# Side-chain replacements in a nanobody designed against a Deinococcus phospholipase

Target, a Deinococcus phospholipase or one domain of it: MNLKMILPAALLTLTLAACSSTQVPGADIQSGISAEDQALLQELEANQPEVAQSFREALKQSAEADGQIAIEPQNALMVSIALGSMSNYNSYYSRRGSYPQFNWGRDGCSAPGWVSTIFGDANSRFRNACNQHDFGYRNYRKFGMANEWNRLKIDSKFYSNMLSICSSNYAWYNPLRYACNKSAEAYHAAVRAAGWYHYY

Starting binder, a 117-residue nanobody (VHH): QVQLVESGGGLVQSGDSLRLSCTASGRIDSIISMGWYRQAPGKRRELVADIFSRSLTIYADSVKGRFTISRDNTKDTVYLQMNSLKPEDTAVYYCNAWDFRDKEDYWGKGTQVTVSS

Here is the predicted structure of the unmutated complex.
Amino acid sequence: MNLKMILPAALLTLTLAACSSTQVPGADIQSGISAEDQALLQELEANQPEVAQSFREALKQSAEADGQIAIEPQNALMVSIALGSMSNYNSYYSRRGSYPQFNWGRDGCSAPGWVSTIFGDANSRFRNACNQHDFGYRNYRKFGMANEWNRLKIDSKFYSNMLSICSSNYAWYNPLRYACNKSAEAYHAAVRAAGWYHYY
Amino acid sequence: QVQLVESGGGLVQSGDSLRLSCTASGRIDSIISMGWYRQAPGKRRELVADIFSRSLTIYADSVKGRFTISRDNTKDTVYLQMNSLKPEDTAVYYCNAWDFRDKEDYWGKGTQVTVSS
């Protein structure tokens, strides 16, 4: 009973991934764009093209502004935690005692209480995304990389993460996914409009 | 340092309409939620309607289809259009704003709405 699901899925996944030539690793990161930045850009291009355009400009401008400090090993690690997967952030958070150079403070999600009541426990649902977003804001500031281009990158990752949480919790035909996506849009709009009060 | 001023309350008969307005002033550039709560005698203050991030509107079940919230961002003013009023809508209506910067609620002084049979 269990053998049918393992063999077909594994073979199809490996064959398709191995045959994809659109993923040339070196070409996407040779101008100082991290693997995390490139992965986020690709996700945004597929799902949120207007945000993707803004993010692409931010990549260009932040690379010019950050220059040498962005490629230092500690800064590259910080960026990989802030803009990488939520699971990667969680892994480093669980080992945060080994990384005292980073600011691990976090406030969770910031919204009026009724938002959680109406959309279910939205603060709990998006907590992982909010925690990683807090890490990005705090550490970009700590490492002297706080500017509007980097803030846009951090906020874009936040939005992408919340949309991923919605799609993981609700199938595409479930009306709760639409409500979840609308709440993610609202949280993203809030940090775009007013997050700079906390970032700088 | 946000001030909220309500207007438009009054005494009306069942079935009538009223329009409440609330204007925000002070340090309002980080206000991302504005709305209305009400408190009837002997009851706790309850949410009536709210606009979050200028795009997301919500309503209490008891007012859906009868009340409409709107916001004029050029005047920092939120409105509550209350149609088909019932005696059960009698309450003091409070304007509320939530500030993203301070993570705090601000309240107006309230305006009385009384709906007679």

The target site comprises a loop at Ser110 to Pro112, helical residues from Gly113 to Ile118, and a largely helical, alanine-rich stretch from Lys182 to His198. Numbering is sequential along each chain and follows no antibody scheme. Every structure and outcome here is computed, and no binding has been measured. Each round is compared with the parent sequence, the best design up to that point.

## 1. Positions 100 and 103

Tyrosine in place of Phe100 and proline in place of Lys103, both in CDR3, together score below the parent sequence. Phe100 lies against the target's Ala190, Val191, Ala194, Gly195 and His198, while Lys103 forms a salt bridge with Asp107 and a hydrogen bond with Ser110. The variant cannot be placed reliably on the target. The added hydroxyl, lost charge or constrained backbone could each be responsible.

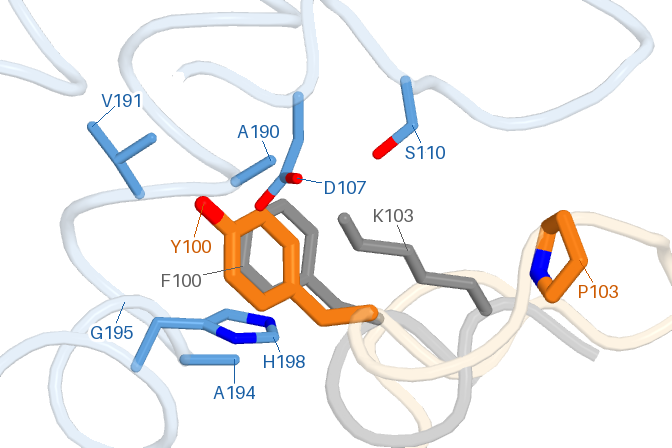
Tyr100 and Pro103 near the target's Asp107, Ser110, Ala190 and His198, with old side chains gray, new ones orange and target residues blue. These views use one predicted model apiece and draw its polar contacts as dashes; only those that persist from model to model count as bonds in the text.

## 2. Positions 58 and 100

Valine in place of Ile58 (CDR2), with methionine in place of Phe100, is predicted to stabilize the complex. Val58 still touches the target's Trp114 and Ile118. Met100 gives up Gly195 but retains Ala190, Val191, Ala194 and a backbone hydrogen bond to His198, which the binder's Lys103 now also touches. Flexible methionine may suit this nonpolar patch, although the round cannot separate the two replacements. Both are carried forward.

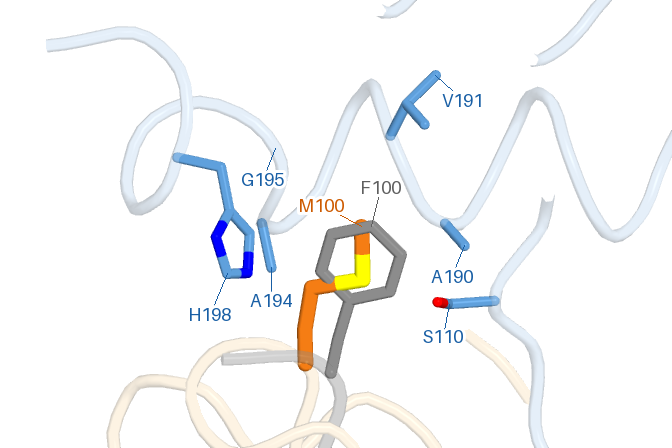
Methionine in place of Phe100, near the target's Ala190, Val191, Ala194 and His198.

## 3. Position 29

Glutamate in place of Asp29 (CDR1) is predicted to be harmless but no help. Aspartate rests against the target's Tyr197 and hydrogen-bonds to it, whereas the longer glutamate only grazes it. This contact therefore seems to contribute little. The parent sequence keeps Asp29.

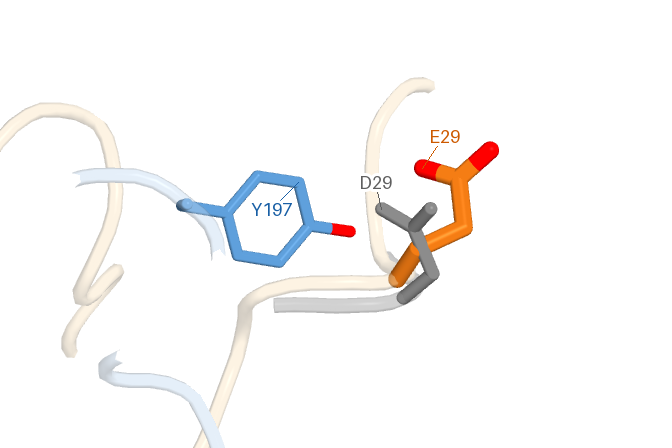
Glutamate in place of Asp29, beside the target's Tyr197.

## 4. Position 50

Leucine in place of Asp50 (CDR2) scores far below the parent sequence. Aspartate both touches and hydrogen-bonds to the target's Trp114, and without it no dependable binding mode emerges. Leucine is similar in size but cannot accept a hydrogen bond from the indole NH, which plausibly explains the loss. Asp50 stays.

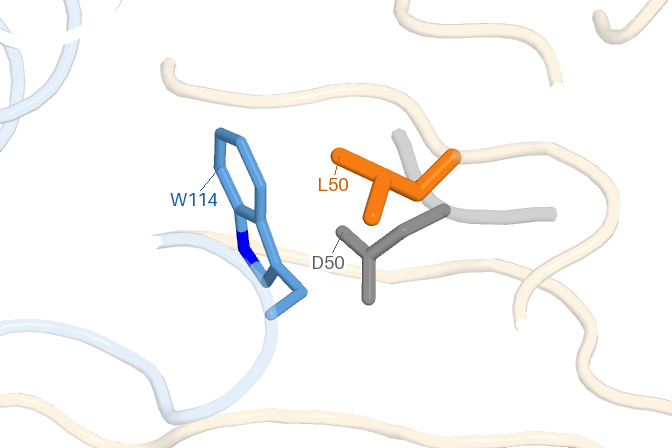
Leucine in place of Asp50, beside the target's Trp114.

## 5. Position 52

Methionine in place of Phe52 (CDR2) outperforms the parent sequence in silico. It keeps the ring's contacts with the target's Trp114, Ala186, Ala189 and Ala190, but not Pro112. The binder's Leu56 gains Ala186, while Leu47 and Val58 leave Ile118 and Lys103 loses its salt bridge. Since more is lost than gained, the benefit may lie in how well a pliable chain fits between the tryptophan and the alanines. Met52 is carried forward.

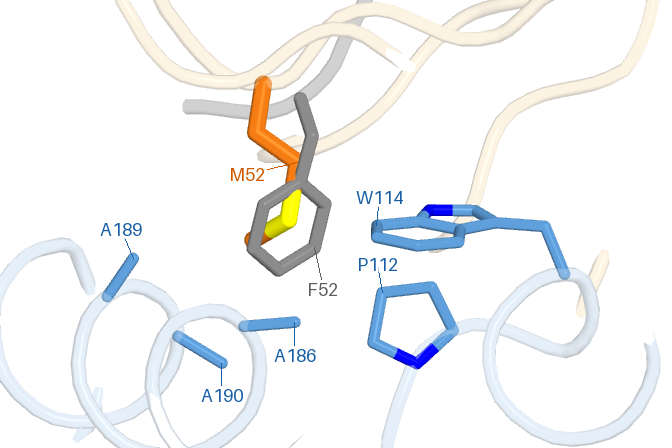
Methionine in place of Phe52, among the target's Pro112, Trp114, Ala186, Ala189 and Ala190.

## 6. Position 32

Leucine in place of Ile32 (CDR1) is predicted to be very harmful. Isoleucine sits against the target's Ala190 and Ala193, and the variant's position on the target is uncertain. The two residues are isomers, so shape is the likely issue: branching next to the backbone may suit this surface or support the CDR1 loop. Ile32 is retained.

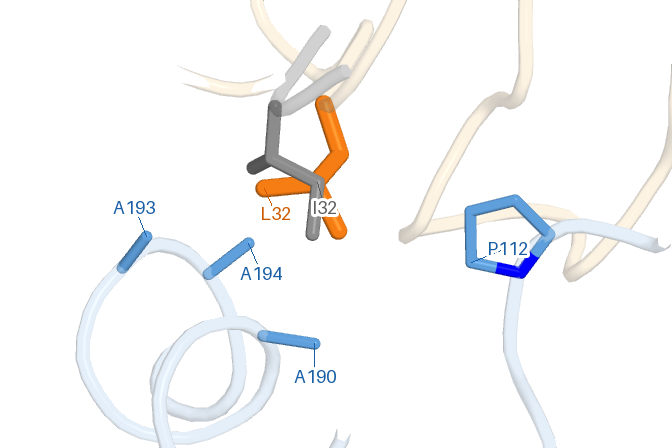
Leucine in place of Ile32, near the target's Ala190 and Ala193.

## 7. Position 98

With glutamate in place of Trp98 (CDR3), the design underperforms badly in silico. Tryptophan covers the target loop from Ser110 to Pro112 and hydrogen-bonds to the backbone of Ala111. The variant yields no convincing complex, probably because glutamate offers neither a broad ring nor a side-chain donor, and brings charge to an uncharged loop. Trp98 remains.

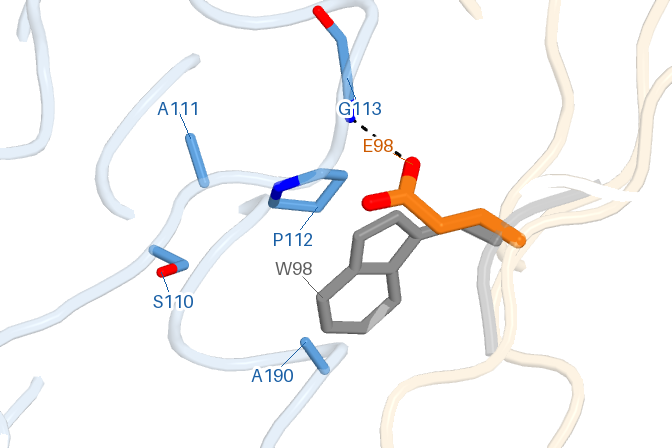
Glutamate in place of Trp98, near the target's Ser110, Ala111 and Pro112.

## 8. Positions 32 and 56

Leucine in place of Ile32, now with glutamine in place of Leu56 (CDR2), scores far below the parent sequence. There, Ile32 meets the target's Ala190 and Ala193, and Leu56 meets Glu185 and Ala186. The variant again lacks a reliable placement. Leu32 alone has the same effect, so glutamine evidently does not rescue it, but its own effect is unknown. Neither is kept.

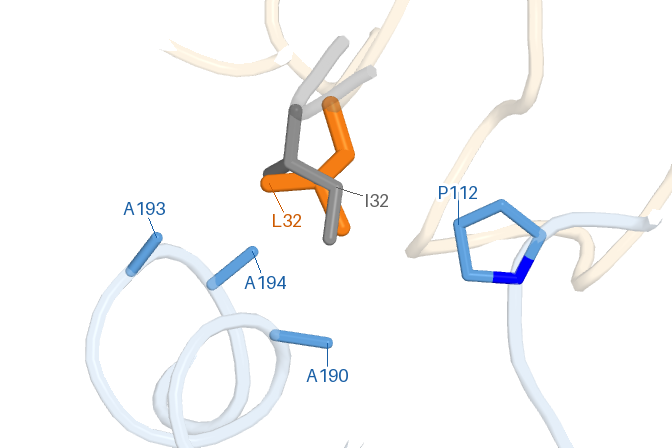
Leucine in place of Ile32, with the target's Pro112, Ala190, Ala193 and Ala194.

## 9. Position 32

Tryptophan in place of Ile32 is predicted to destabilize the complex severely. No trustworthy arrangement succeeds the one in which isoleucine meets the target's Ala190 and Ala193. The indole may be too bulky, and together with the leucine result this suggests that hydrophobicity is insufficient without the appropriate shape. Ile32 stays.

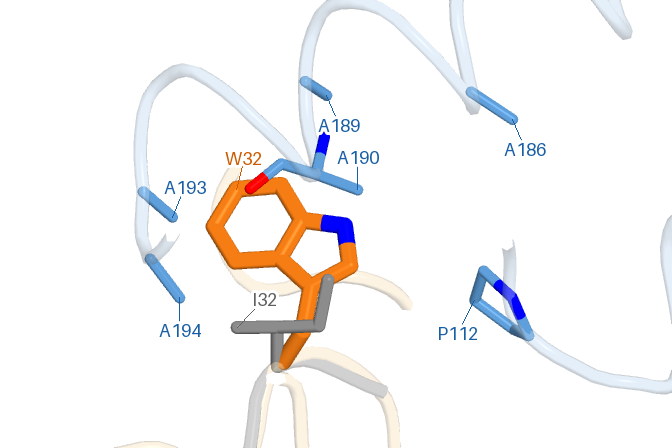
Tryptophan in place of Ile32, near the target's Pro112, Ala190 and Ala193.

## 10. Position 50

Phenylalanine in place of Asp50 underperforms the parent sequence in silico. The ring touches the target's Trp114 but cannot keep the hydrogen bond. The binder's Tyr37 and Trp98 also lose hydrogen bonds, to the backbones of Trp114 and Ala111 respectively. New contacts from binder to target (Ile32 to Pro112, Leu47 to Ile118, Val58 to Phe119) apparently do not compensate. As with leucine, the missing polar partner seems to matter, and Asp50 is retained.

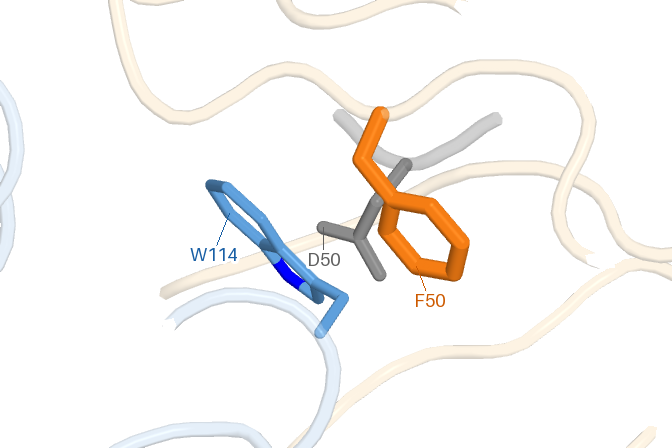
Phenylalanine in place of Asp50, beside the target's Trp114.

## 11. Positions 100 and 103

Aspartate in place of Met100, with glycine in place of Lys103, is predicted to be strongly harmful. Asp100 touches the target's Ala194 and hydrogen-bonds to His198, but abandons Ala190 and Val191. Gly103 loses the lysine's contact with His198 and scarcely reaches Ser110. A short, charged residue probably suits the nonpolar patch poorly, though the lost lysine may share the blame. Both are discarded.

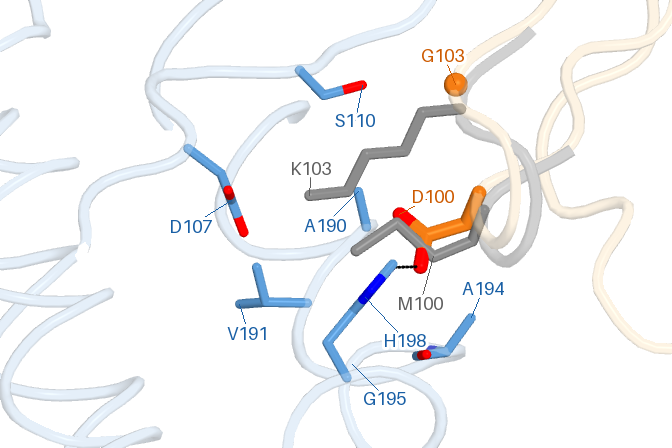
Asp100 and Gly103 in place of methionine and lysine, near the target's Ser110, Ala190, Val191, Ala194 and His198.

## 12. Position 50

Histidine in place of Asp50 is predicted to be helpful. Like aspartate, it touches and hydrogen-bonds to the target's Trp114, and the only other change is that the binder's Leu56 leaves Ala186. The contacts thus do not explain the gain. An imidazole may preserve the bond that leucine and phenylalanine lack while avoiding a partly buried negative charge. His50 joins the parent sequence.

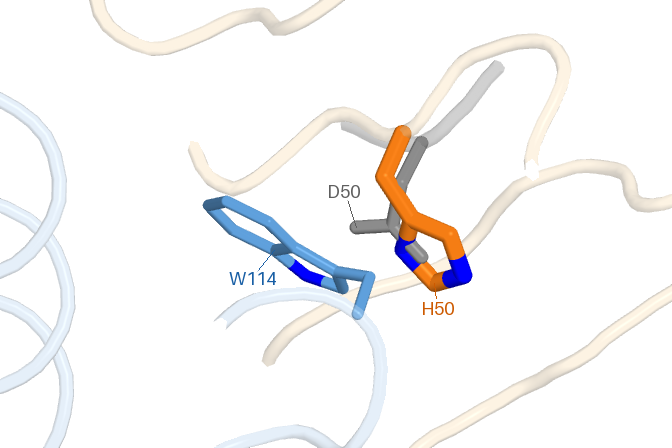
Histidine in place of Asp50, beside the target's Trp114.

## 13. Position 100

Phenylalanine in place of Met100, restoring the starting residue, scores far below the parent sequence. The ring keeps all of methionine's target contacts and adds Gly195. Elsewhere in the binder, Tyr37 stops packing against Trp114, Met52 loses Ala189, Leu47 trades Thr117 for Ile118, and Leu56 regains Ala186. The rigid ring may shift the whole nanobody. This single replacement supports methionine in the present background, and Met100 stays.

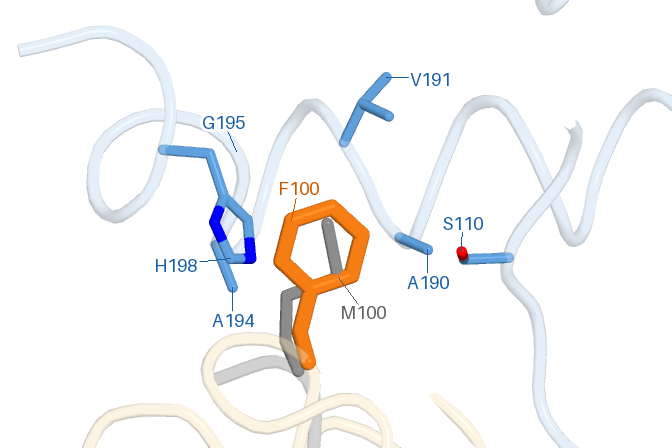
Phenylalanine in place of Met100, near the target's Ala190, Val191, Ala194, Gly195 and His198.

## 14. Position 33

Glycine in place of Ser33 (CDR1) is predicted to destabilize the complex greatly. Serine touches the target's Pro112 and hydrogen-bonds to Trp114, while glycine makes no lasting contact. The binder's Trp98 also loses Ser110, and Leu56 exchanges Lys182 for Ala186. The missing hydroxyl is a likely cause, perhaps along with a looser loop. Ser33 is kept.

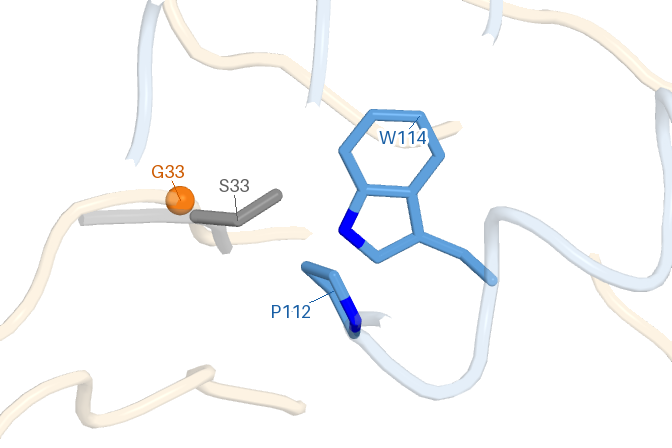
Glycine in place of Ser33, near the target's Pro112 and Trp114.

## 15. Position 52

Leucine in place of Met52 underperforms by a wide margin in silico. It still meets the target's Trp114, Ala186 and Ala189, but not Ala190. The binder's Tyr37 no longer packs against Trp114, and Leu56 moves from Lys182 and Glu185 to Ala186, while Leu47 gains Ile118. Given the phenylalanine result, this position seems to favor a long, unbranched chain that combines reach with flexibility. Met52 remains.

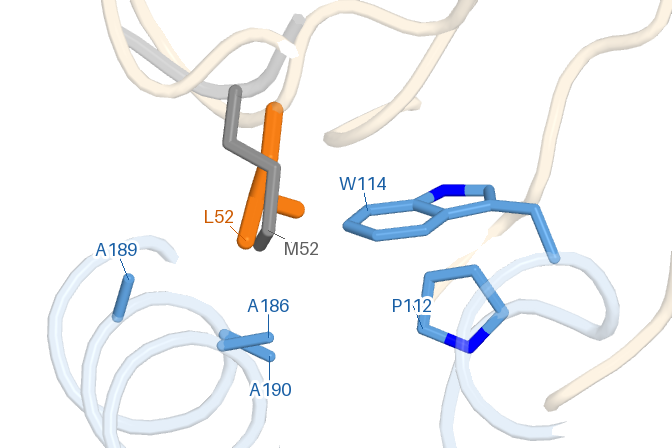
Leucine in place of Met52, among the target's Trp114, Ala186, Ala189 and Ala190.

## The final design and what the target favors

The best design overall comes from round 12: QVQLVESGGGLVQSGDSLRLSCTASGRIDSIISMGWYRQAPGKRRELVAHIMSRSLTVYADSVKGRFTISRDNTKDTVYLQMNSLKPEDTAVYYCNAWDMRDKEDYWGKGTQVTVSS

It carries His50, Met52, Val58 and Met100 and scores far above the starting nanobody, although its predicted interface is only moderately confident.

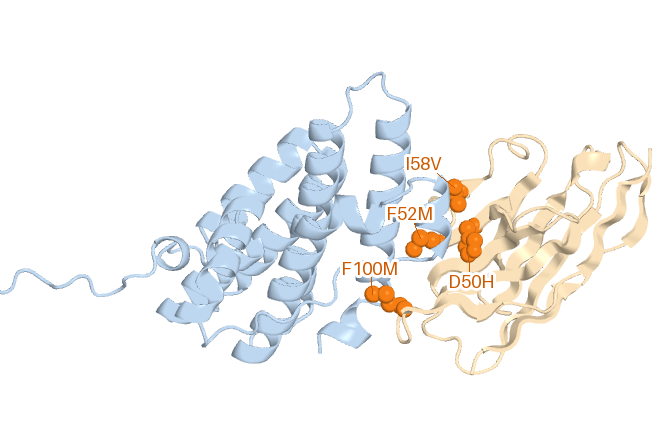
The final complex, with the target pale blue, the binder pale orange and side chains that differ from the start as orange spheres.

The predictions center on the target's Trp114. They favor hydrogen-bonding partners for it, namely serine at binder position 33 and histidine ahead of aspartate at 50. Framework residues Tyr37 and Leu47, along with Val58, also surround it, but none is tested alone. The target loop from Ser110 to Pro112 appears to want the ring and hydrogen-bond donor of the binder's Trp98.

Along the target's alanine-rich stretch, the predictions favor nonpolar side chains of particular shape: isoleucine at binder position 32 and flexible methionine at 52 and 100. The hydrogen bond from Asp29 to the target's Tyr197 seems dispensable, and the contributions of Leu56 and Lys103 remain unresolved.

The predictions argue against purely nonpolar residues at 50, leucine or tryptophan at 32, glycine at 33, glutamate at 98, leucine or phenylalanine at 52, and phenylalanine or, less certainly, aspartate at 100.